Substitutions in a minibinder against a Bacillota response regulator transcription factor

Target sequence: MKKPFDLELLLVKIKAILRRTYEYKHLEKEYLDEDTSYDIVRGRFVYQNKVLELTKSEGKIMSTLLGQRGNWVTREQLMMTLWNTDEFVTDATLSVHISRLRNKLKELTNGKDIIKTKKGVGYYID

Starting minibinder sequence: SDSLIVELFEIVENAKNPKVAMDMLNTIMKTANTREGILYLLESIVEIVKGLKDKKKKQFYLILFKVFFRYGGEKDPEMRELLKEAEELVAQ

Co-folded model of the target and the binder:
Amino acid sequence: MKKPFDLELLLVKIKAILRRTYEYKHLEKEYLDEDTSYDIVRGRFVYQNKVLELTKSEGKIMSTLLGQRGNWVTREQLMMTLWNTDEFVTDATLSVHISRLRNKLKELTNGKDIIKTKKGVGYYID
Amino acid sequence: SDSLIVELFEIVENAKNPKVAMDMLNTIMKTANTREGILYLLESIVEIVKGLKDKKKKQFYLILFKVFFRYGGEKDPEMRELLKEAEELVAQ
């Protein structure tokens, strides 16, 4: 059997990740700036006392991007994190979800571009 | 198919928490960060898909294939041929 890496060790590492709790019950909000926060538990944005409720798919997109804050996330990685949603996930479906979410955030924040995009790279939250 | 790699991919498939799923993908790529490592992952997916009939499960593996493919596959003729094969298998 030709294996270019230790698959047994990798499997142990992956199982260890599964056993950890990544839902931080101590962190109720993540602050994007002084005016803008995301309520992780409830899946909603707050901007200057205005609230935007997110759909399940939008919430998963935000959780993925915020969990990788400061790093680019590819379209394929996002599609993988959406895999277990009730909605069908394709390249076209992801683009629709992202476009809608970006527009909702721009409307909420009076024009802020919270989710950065770059063709051929992916998505980013600063 | 190696039963360990199938088990690995099924754990990824069933991860419901996005942070957990991303941590798993990042850990896999840190471990398999060579050409040979990426090829092993891609070839393993193609072999798994050959044995599948369920369209949704085939679609999962194509998305996973593309996650790994981004790590140098566009410049690698062998990886591009695997992509063509994977896409054909899923379209069946």
């Amino acid at each position: 059997m030709k294996k270019p890496f230790d698959l047994e060790l990798l499997l142990v590492k992956i199982k260890a990740i599964l056993r950890r709790t990544y839902e931080y019950k101590h962190l109720e909000k993540e602050y994007l700036d002084e005016d803008t926060s995301y309520d992780i538990v409830r899946g909603r944005f707050v901007y200057q006392n205005k609230v935007l409720e997110l759909t399940k798919s939008e919430g998963k997109i935000m959780s993925t991007l915020l969990g990788q804050r400061g790093n680019w996330v590819t379209r394929e990685q996002l599609m993988m994190t959406l895999w277990n949603t009730d909605e069908f996930v394709t390249d076209a479906t992801l683009s629709v979800h992202i476009s809608r979410l970006r527009n909702k955030l721009k409307e909420l924040t009076n024009g802020k571009d919270i989710i950065k995009t770059k063709k051929g790279v992916g998505y980013y939250i600063d | 198919s190696d039963s360990l790699i199938v088990e690995l991919f099924e754990i990824v498939e069933n991860a419901k928490n996005p942070k957990v799923a991303m941590d798993m993908l990042n850990t896999i790529m840190k471990t398999a960060n060579t050409r040979e490592g990426i090829l092993y992952l891609l070839e393993s997916i193609v072999e798994i898909v050959k044995g599948l009939k369920d369209k949704k499960k085939k679609q999962f593996y194509l998305i996973l294939f593309k996650v790994f493919f981004r790590y140098g596959g566009e410049k690698d003729p062998e990886m591009r041929e695997l992509l063509k094969e994977a896409e054909e298998l899923v379209a069946q």

All structures and binding effects described here were predicted by computation, and none was measured in the laboratory.

The double mutant E7Q/Y40K underperformed the starting design in silico. In binder helix 1, Q7 still touched target L11, but the salt bridge to target K15 became a hydrogen bond. In helix 3, K40 retained target P4 and F5 but lost the tyrosine's contact with K3. Weaker charge pairing or the missing aromatic ring could have been responsible, and the starting sequence remained the working design.

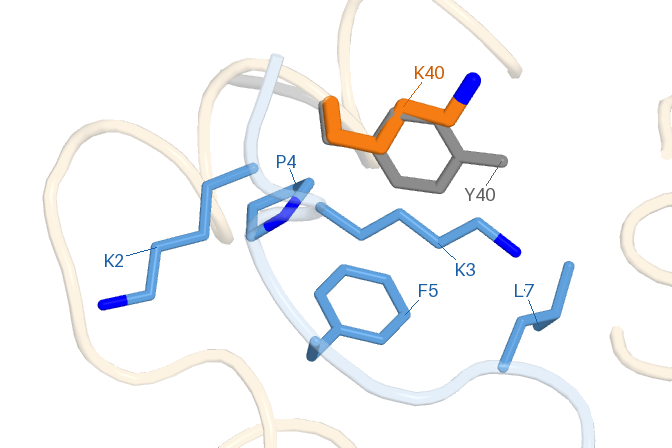
Y40K beside target K3, P4 and F5, with the old side chain in gray, the new one in orange and target residues in blue. These views use one predicted model apiece and draw its polar contacts as dashes; the description keeps to bonds found in a majority of the models.

R70F, in binder helix 4, left computed binding about the same. The arginine had touched target T74, formed a salt bridge with E76 and donated hydrogen bonds to the backbone of G120 and V121, whereas phenylalanine only rested against E76. The polar network thus seemed to give little net benefit, perhaps because water competed for the same groups. R70 was kept.

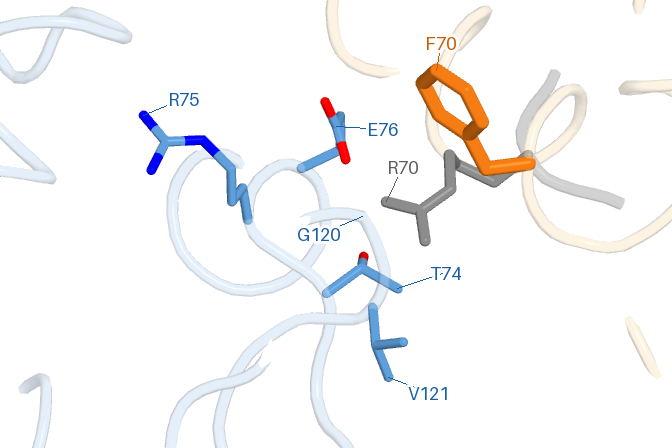
R70F with target T74, E76, G120 and V121.

Combining K66A and V67W in helix 4 was predicted to be severely damaging. Binder K66 had lain against target E76, and V67 against E76 and Q77, but the mutant could not be placed reliably on the target. Removing a positive charge near E76 or crowding the site with tryptophan could each have contributed. Neither substitution was retained.

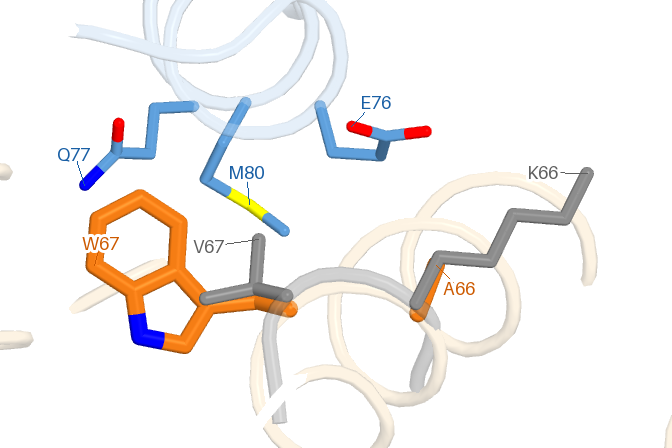
K66A and V67W with target E76, Q77 and M80.

With V67R alone, computed binding fell sharply. Again, no dependable model of the complex emerged. Although arginine could in principle have paired with target E76, the space that valine occupied against E76 and Q77 was probably ill suited to a long, charged side chain. V67 stayed.

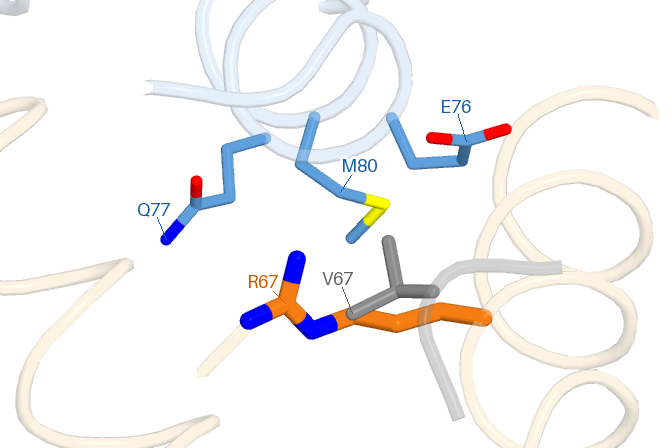
V67R with target E76, Q77 and M80.

V20I, in binder helix 2, was predicted to be tolerated without benefit. Valine had touched target Y22, while isoleucine touched I17 instead. Trading one nonpolar contact for another apparently made little difference, and the working design was unchanged.

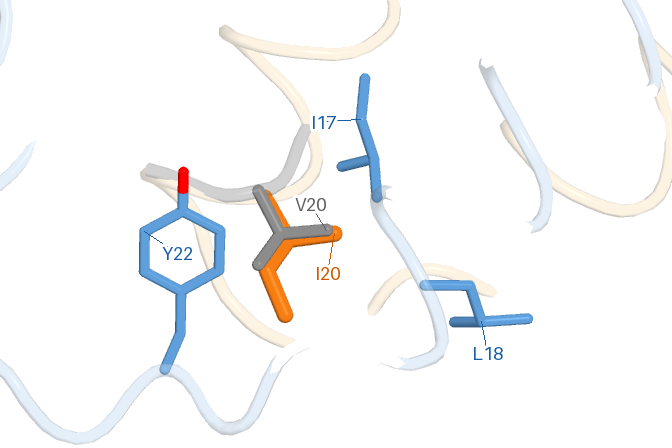
V20I with target I17, L18 and Y22.

The I28E mutant underperformed by a wide margin in silico and was discarded. I28, in binder helix 2, had nestled against target L10 and I14, and with glutamate the binding arrangement became uncertain. The cost of burying a carboxylate against these hydrocarbon side chains was a likely cause.

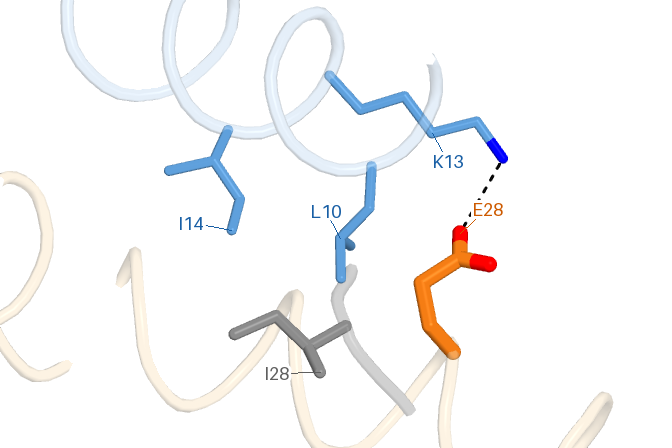
I28E with target L10, K13 and I14.

F60Q, in helix 4, was predicted to impair binding. The phenylalanine had contacted target M80 and W83, whereas glutamine reached only W83. A smaller, polar side chain presumably covered this hydrophobic patch less well, and a new contact between binder E13 and target M80 did not appear to compensate. F60 was retained.

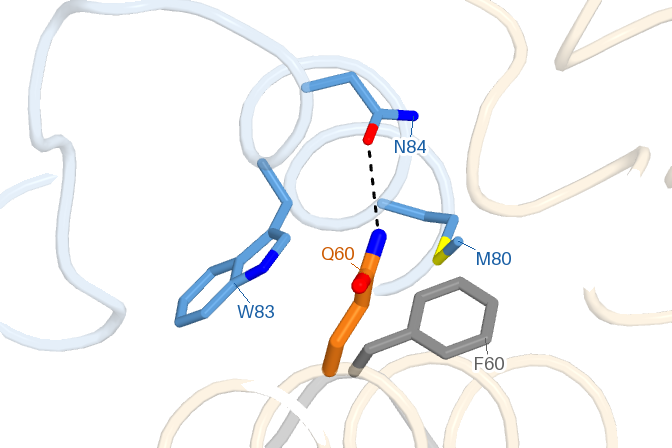
F60Q with target M80, W83 and N84.

Computed binding went up with K19V. Near the start of binder helix 2, the lysine had leaned on target Y22, while valine settled against Y24 and S63. A compact nonpolar side chain may have fitted beside the Y24 ring with less loss of freedom than a flexible, charged one. This mutant became the working design.

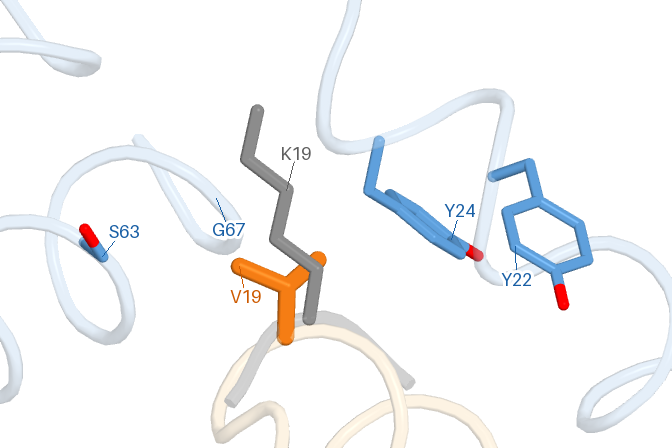
K19V with target Y22, Y24 and S63.

Q59W, in helix 4, was predicted to be advantageous. Glutamine had touched only target W83. Tryptophan kept that contact, extended to F88 and T90, and formed a hydrogen bond with the backbone of V89, while binder K56 also came against F88. The indole seemed well matched to this target loop, offering a broad face to the aromatic residues and an NH group to the main chain. W59 joined V19 in the working design.

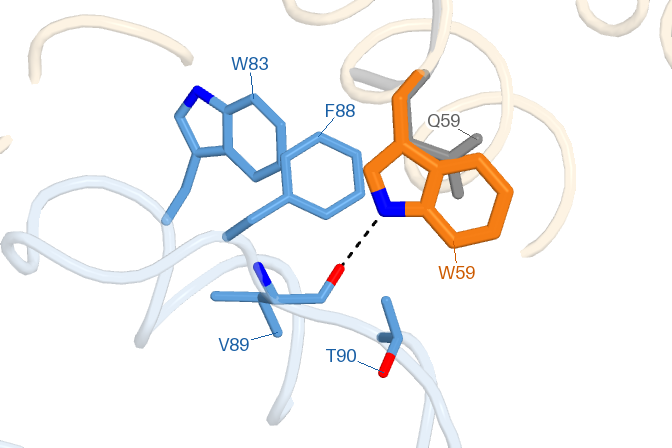
Q59W with target W83, F88, V89 and T90.

The K56I mutant performed about as well as the working design in silico. Like lysine, isoleucine at this helix 4 position contacted target W83 and F88, suggesting that the hydrocarbon portion of lysine already served the purpose. Elsewhere, binder D23 gained a hydrogen bond to target Y22 and binder Y40 reached target M1, with no evident net gain. K56 was kept.

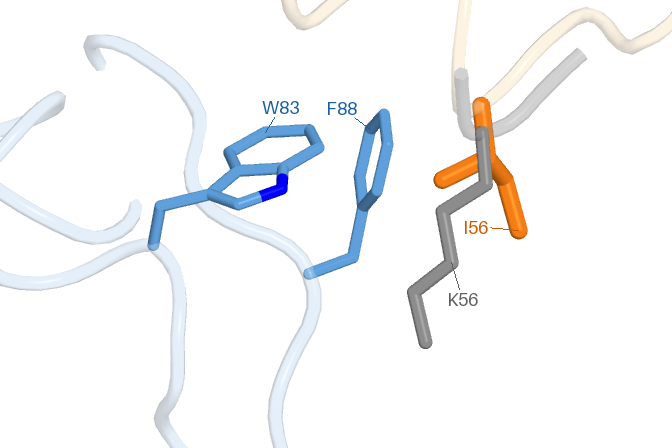
K56I with target W83 and F88.

P18I was predicted to impair binding severely. At the start of binder helix 2, isoleucine preserved the proline's contacts with target K60 and T81 and added T64, although binder V19 lost target S63. These changes alone did not explain so large a decline. Proline may have fixed the shape of the helix's first turn, and it was retained.

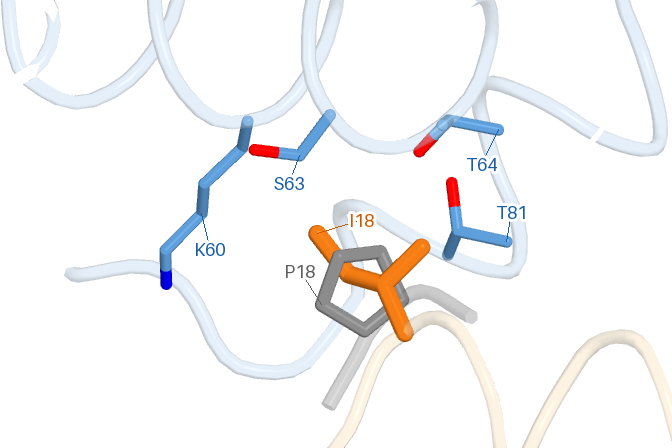
P18I with target K60, S63, T64 and T81.

Computed binding dropped steeply with F60P. Proline touched target W83 but not M80, and binder K56 lost both W83 and F88. Like glutamine, proline removed the aromatic ring from this patch, but it also lacks the backbone NH needed within a helix. Distortion of helix 4 could therefore have accounted for the larger penalty. The substitution was dropped.

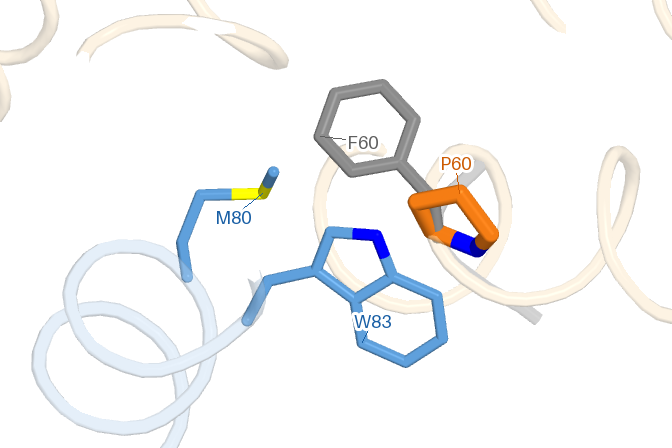
F60P with target M80 and W83.

L64E, also in helix 4, was predicted to be highly damaging. Glutamate still touched target M80, as leucine had, but binder W59 lost its hydrogen bond to V89, binder I63 lost W83, and binder I28 lost I14. These scattered losses suggested that a charge in a nonpolar environment had unsettled the seating of the binder's helices. L64 remained.

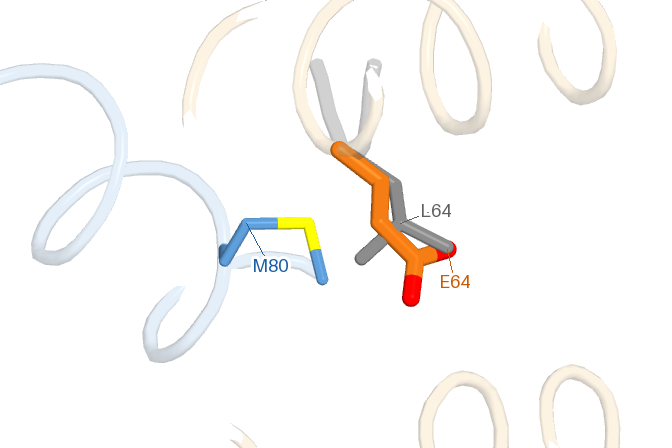
L64E with target M80.

D23S produced no appreciable change in computed binding. Both side chains at this helix 2 position touched target I17, so the negative charge appeared dispensable. The working design kept D23.

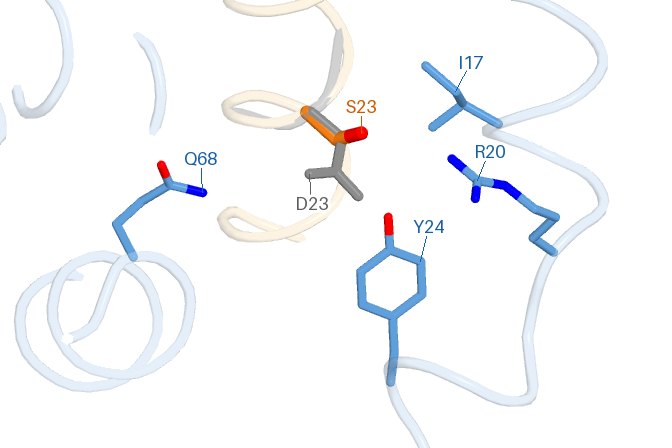
D23S with target I17, R20, Y24 and Q68.

The A21K/L25A mutant, with both substitutions in helix 2, outperformed the working design in silico. Binder A21 had touched only target T81, whereas lysine lay along M80 and T81 and formed a hydrogen bond with the M80 backbone. A25 remained in contact with M80, as L25 had been. Target M80 also changed partners on binder helix 4, gaining V67 and losing F60 and L64. The smaller alanine may have allowed repacking while lysine added a polar anchor, but their contributions could not be separated. Both were carried forward.

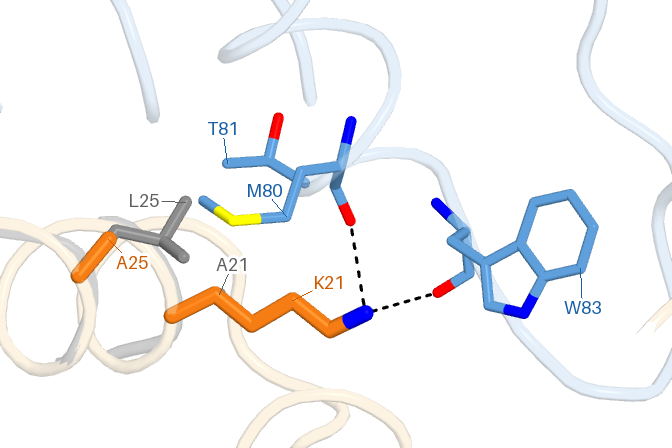
A21K and L25A with target M80, T81 and W83.

With P18L and K66H together, computed binding went down markedly. Binder P18 had contacted target K60 and T81, and binder K66 had contacted E76, but the mutant yielded no trustworthy bound structure. The result was consistent with the preference for proline suggested by P18I, although histidine at position 66 could also have contributed. Neither substitution was adopted.

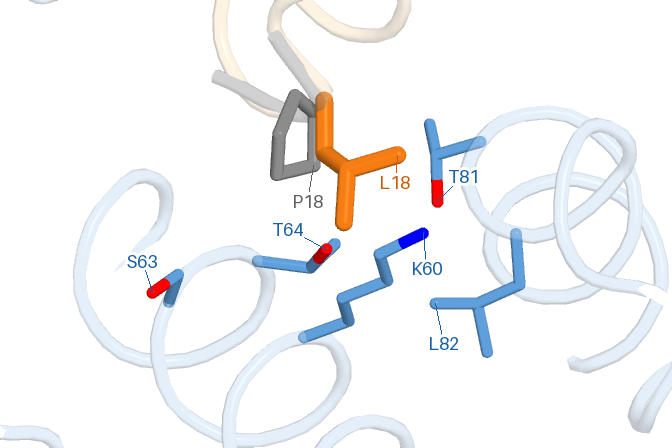
P18L with target K60, S63, T64 and T81.

V20I, tested again in the updated working design, was predicted to be neutral. Binder V20 now only grazed target I17 and L18, while isoleucine made contact with I17 and T21. The extra carbon again seemed to add little, and valine was kept.

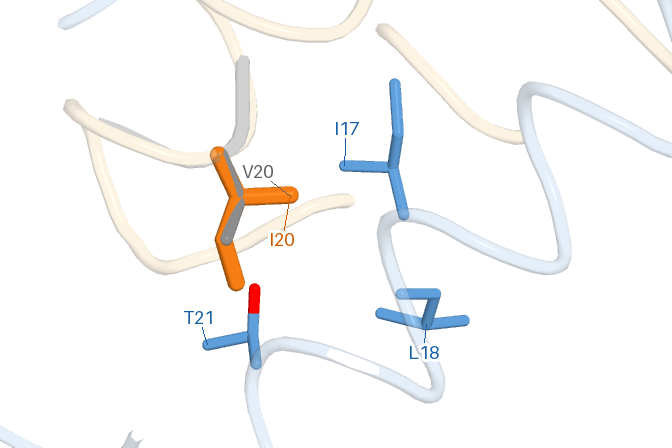
V20I with target I17, L18 and T21.

V67A was predicted to impair binding. Valine had contacted target E76, Q77 and M80, whereas alanine touched only E76. New contacts elsewhere, including a hydrogen bond from binder Y71 to target Q77, did not appear to make up the loss. Together with V67R, this suggested a site that alanine underfilled and a long side chain overcrowded. V67 was retained.

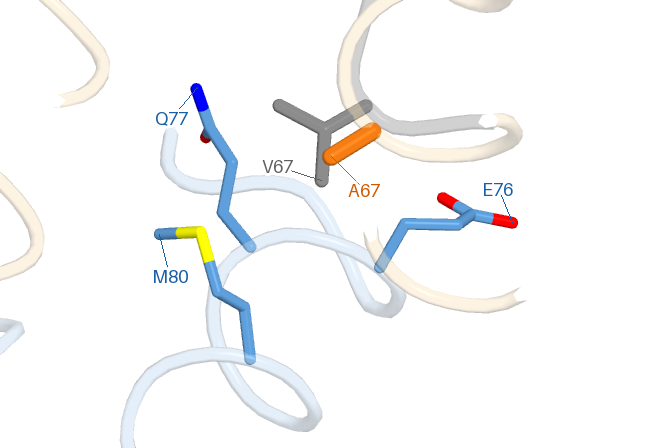
V67A with target E76, Q77 and M80.

The best design overall carried K19V, A21K, L25A and Q59W. It greatly outperformed the starting design in silico, and its interface was modelled with confidence.

Final minibinder sequence: SDSLIVELFEIVENAKNPVVKMDMANTIMKTANTREGILYLLESIVEIVKGLKDKKKKWFYLILFKVFFRYGGEKDPEMRELLKEAEELVAQ

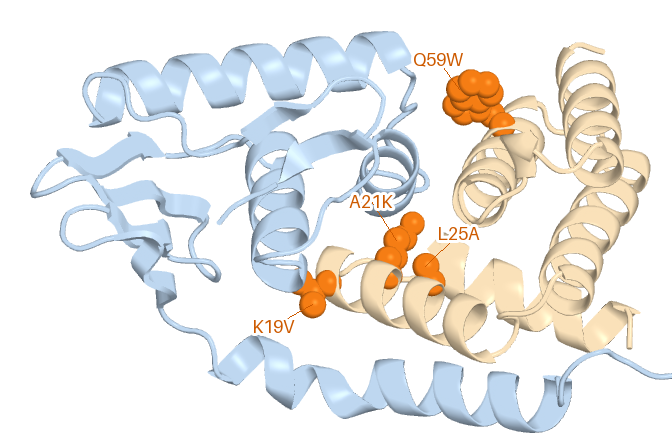
The final complex, with the target in pale blue, the binder in pale orange and side chains that differ from the start as orange spheres.

Overall, the predictions favored a binder that covered two largely hydrophobic regions of the target. The first, comprising target F5, L7, L10, L11, I14, I17 and L18, was met by binder L4, I5, L8, I11, M24, I28, T31, Y40 and L41. Among these, only I28 was varied alone, and it favored a nonpolar side chain over an acidic one. The second, around target M80, W83 and F88, favored tryptophan at binder position 59, phenylalanine at 60, a nonpolar residue at 64 and a compact branched residue at 67. In helix 2, the preferred residues were proline at 18, valine at 19, and lysine at 21 paired with alanine at 25.

Binder positions 20, 23, 56 and 70 accepted the alternatives tested with little predicted effect. The predictions argued against acidic residues at 28 or 64, glutamine or proline at 60, replacement of P18, and arginine or alanine at 67. They also favored keeping E7 and Y40, although these were changed only as a pair.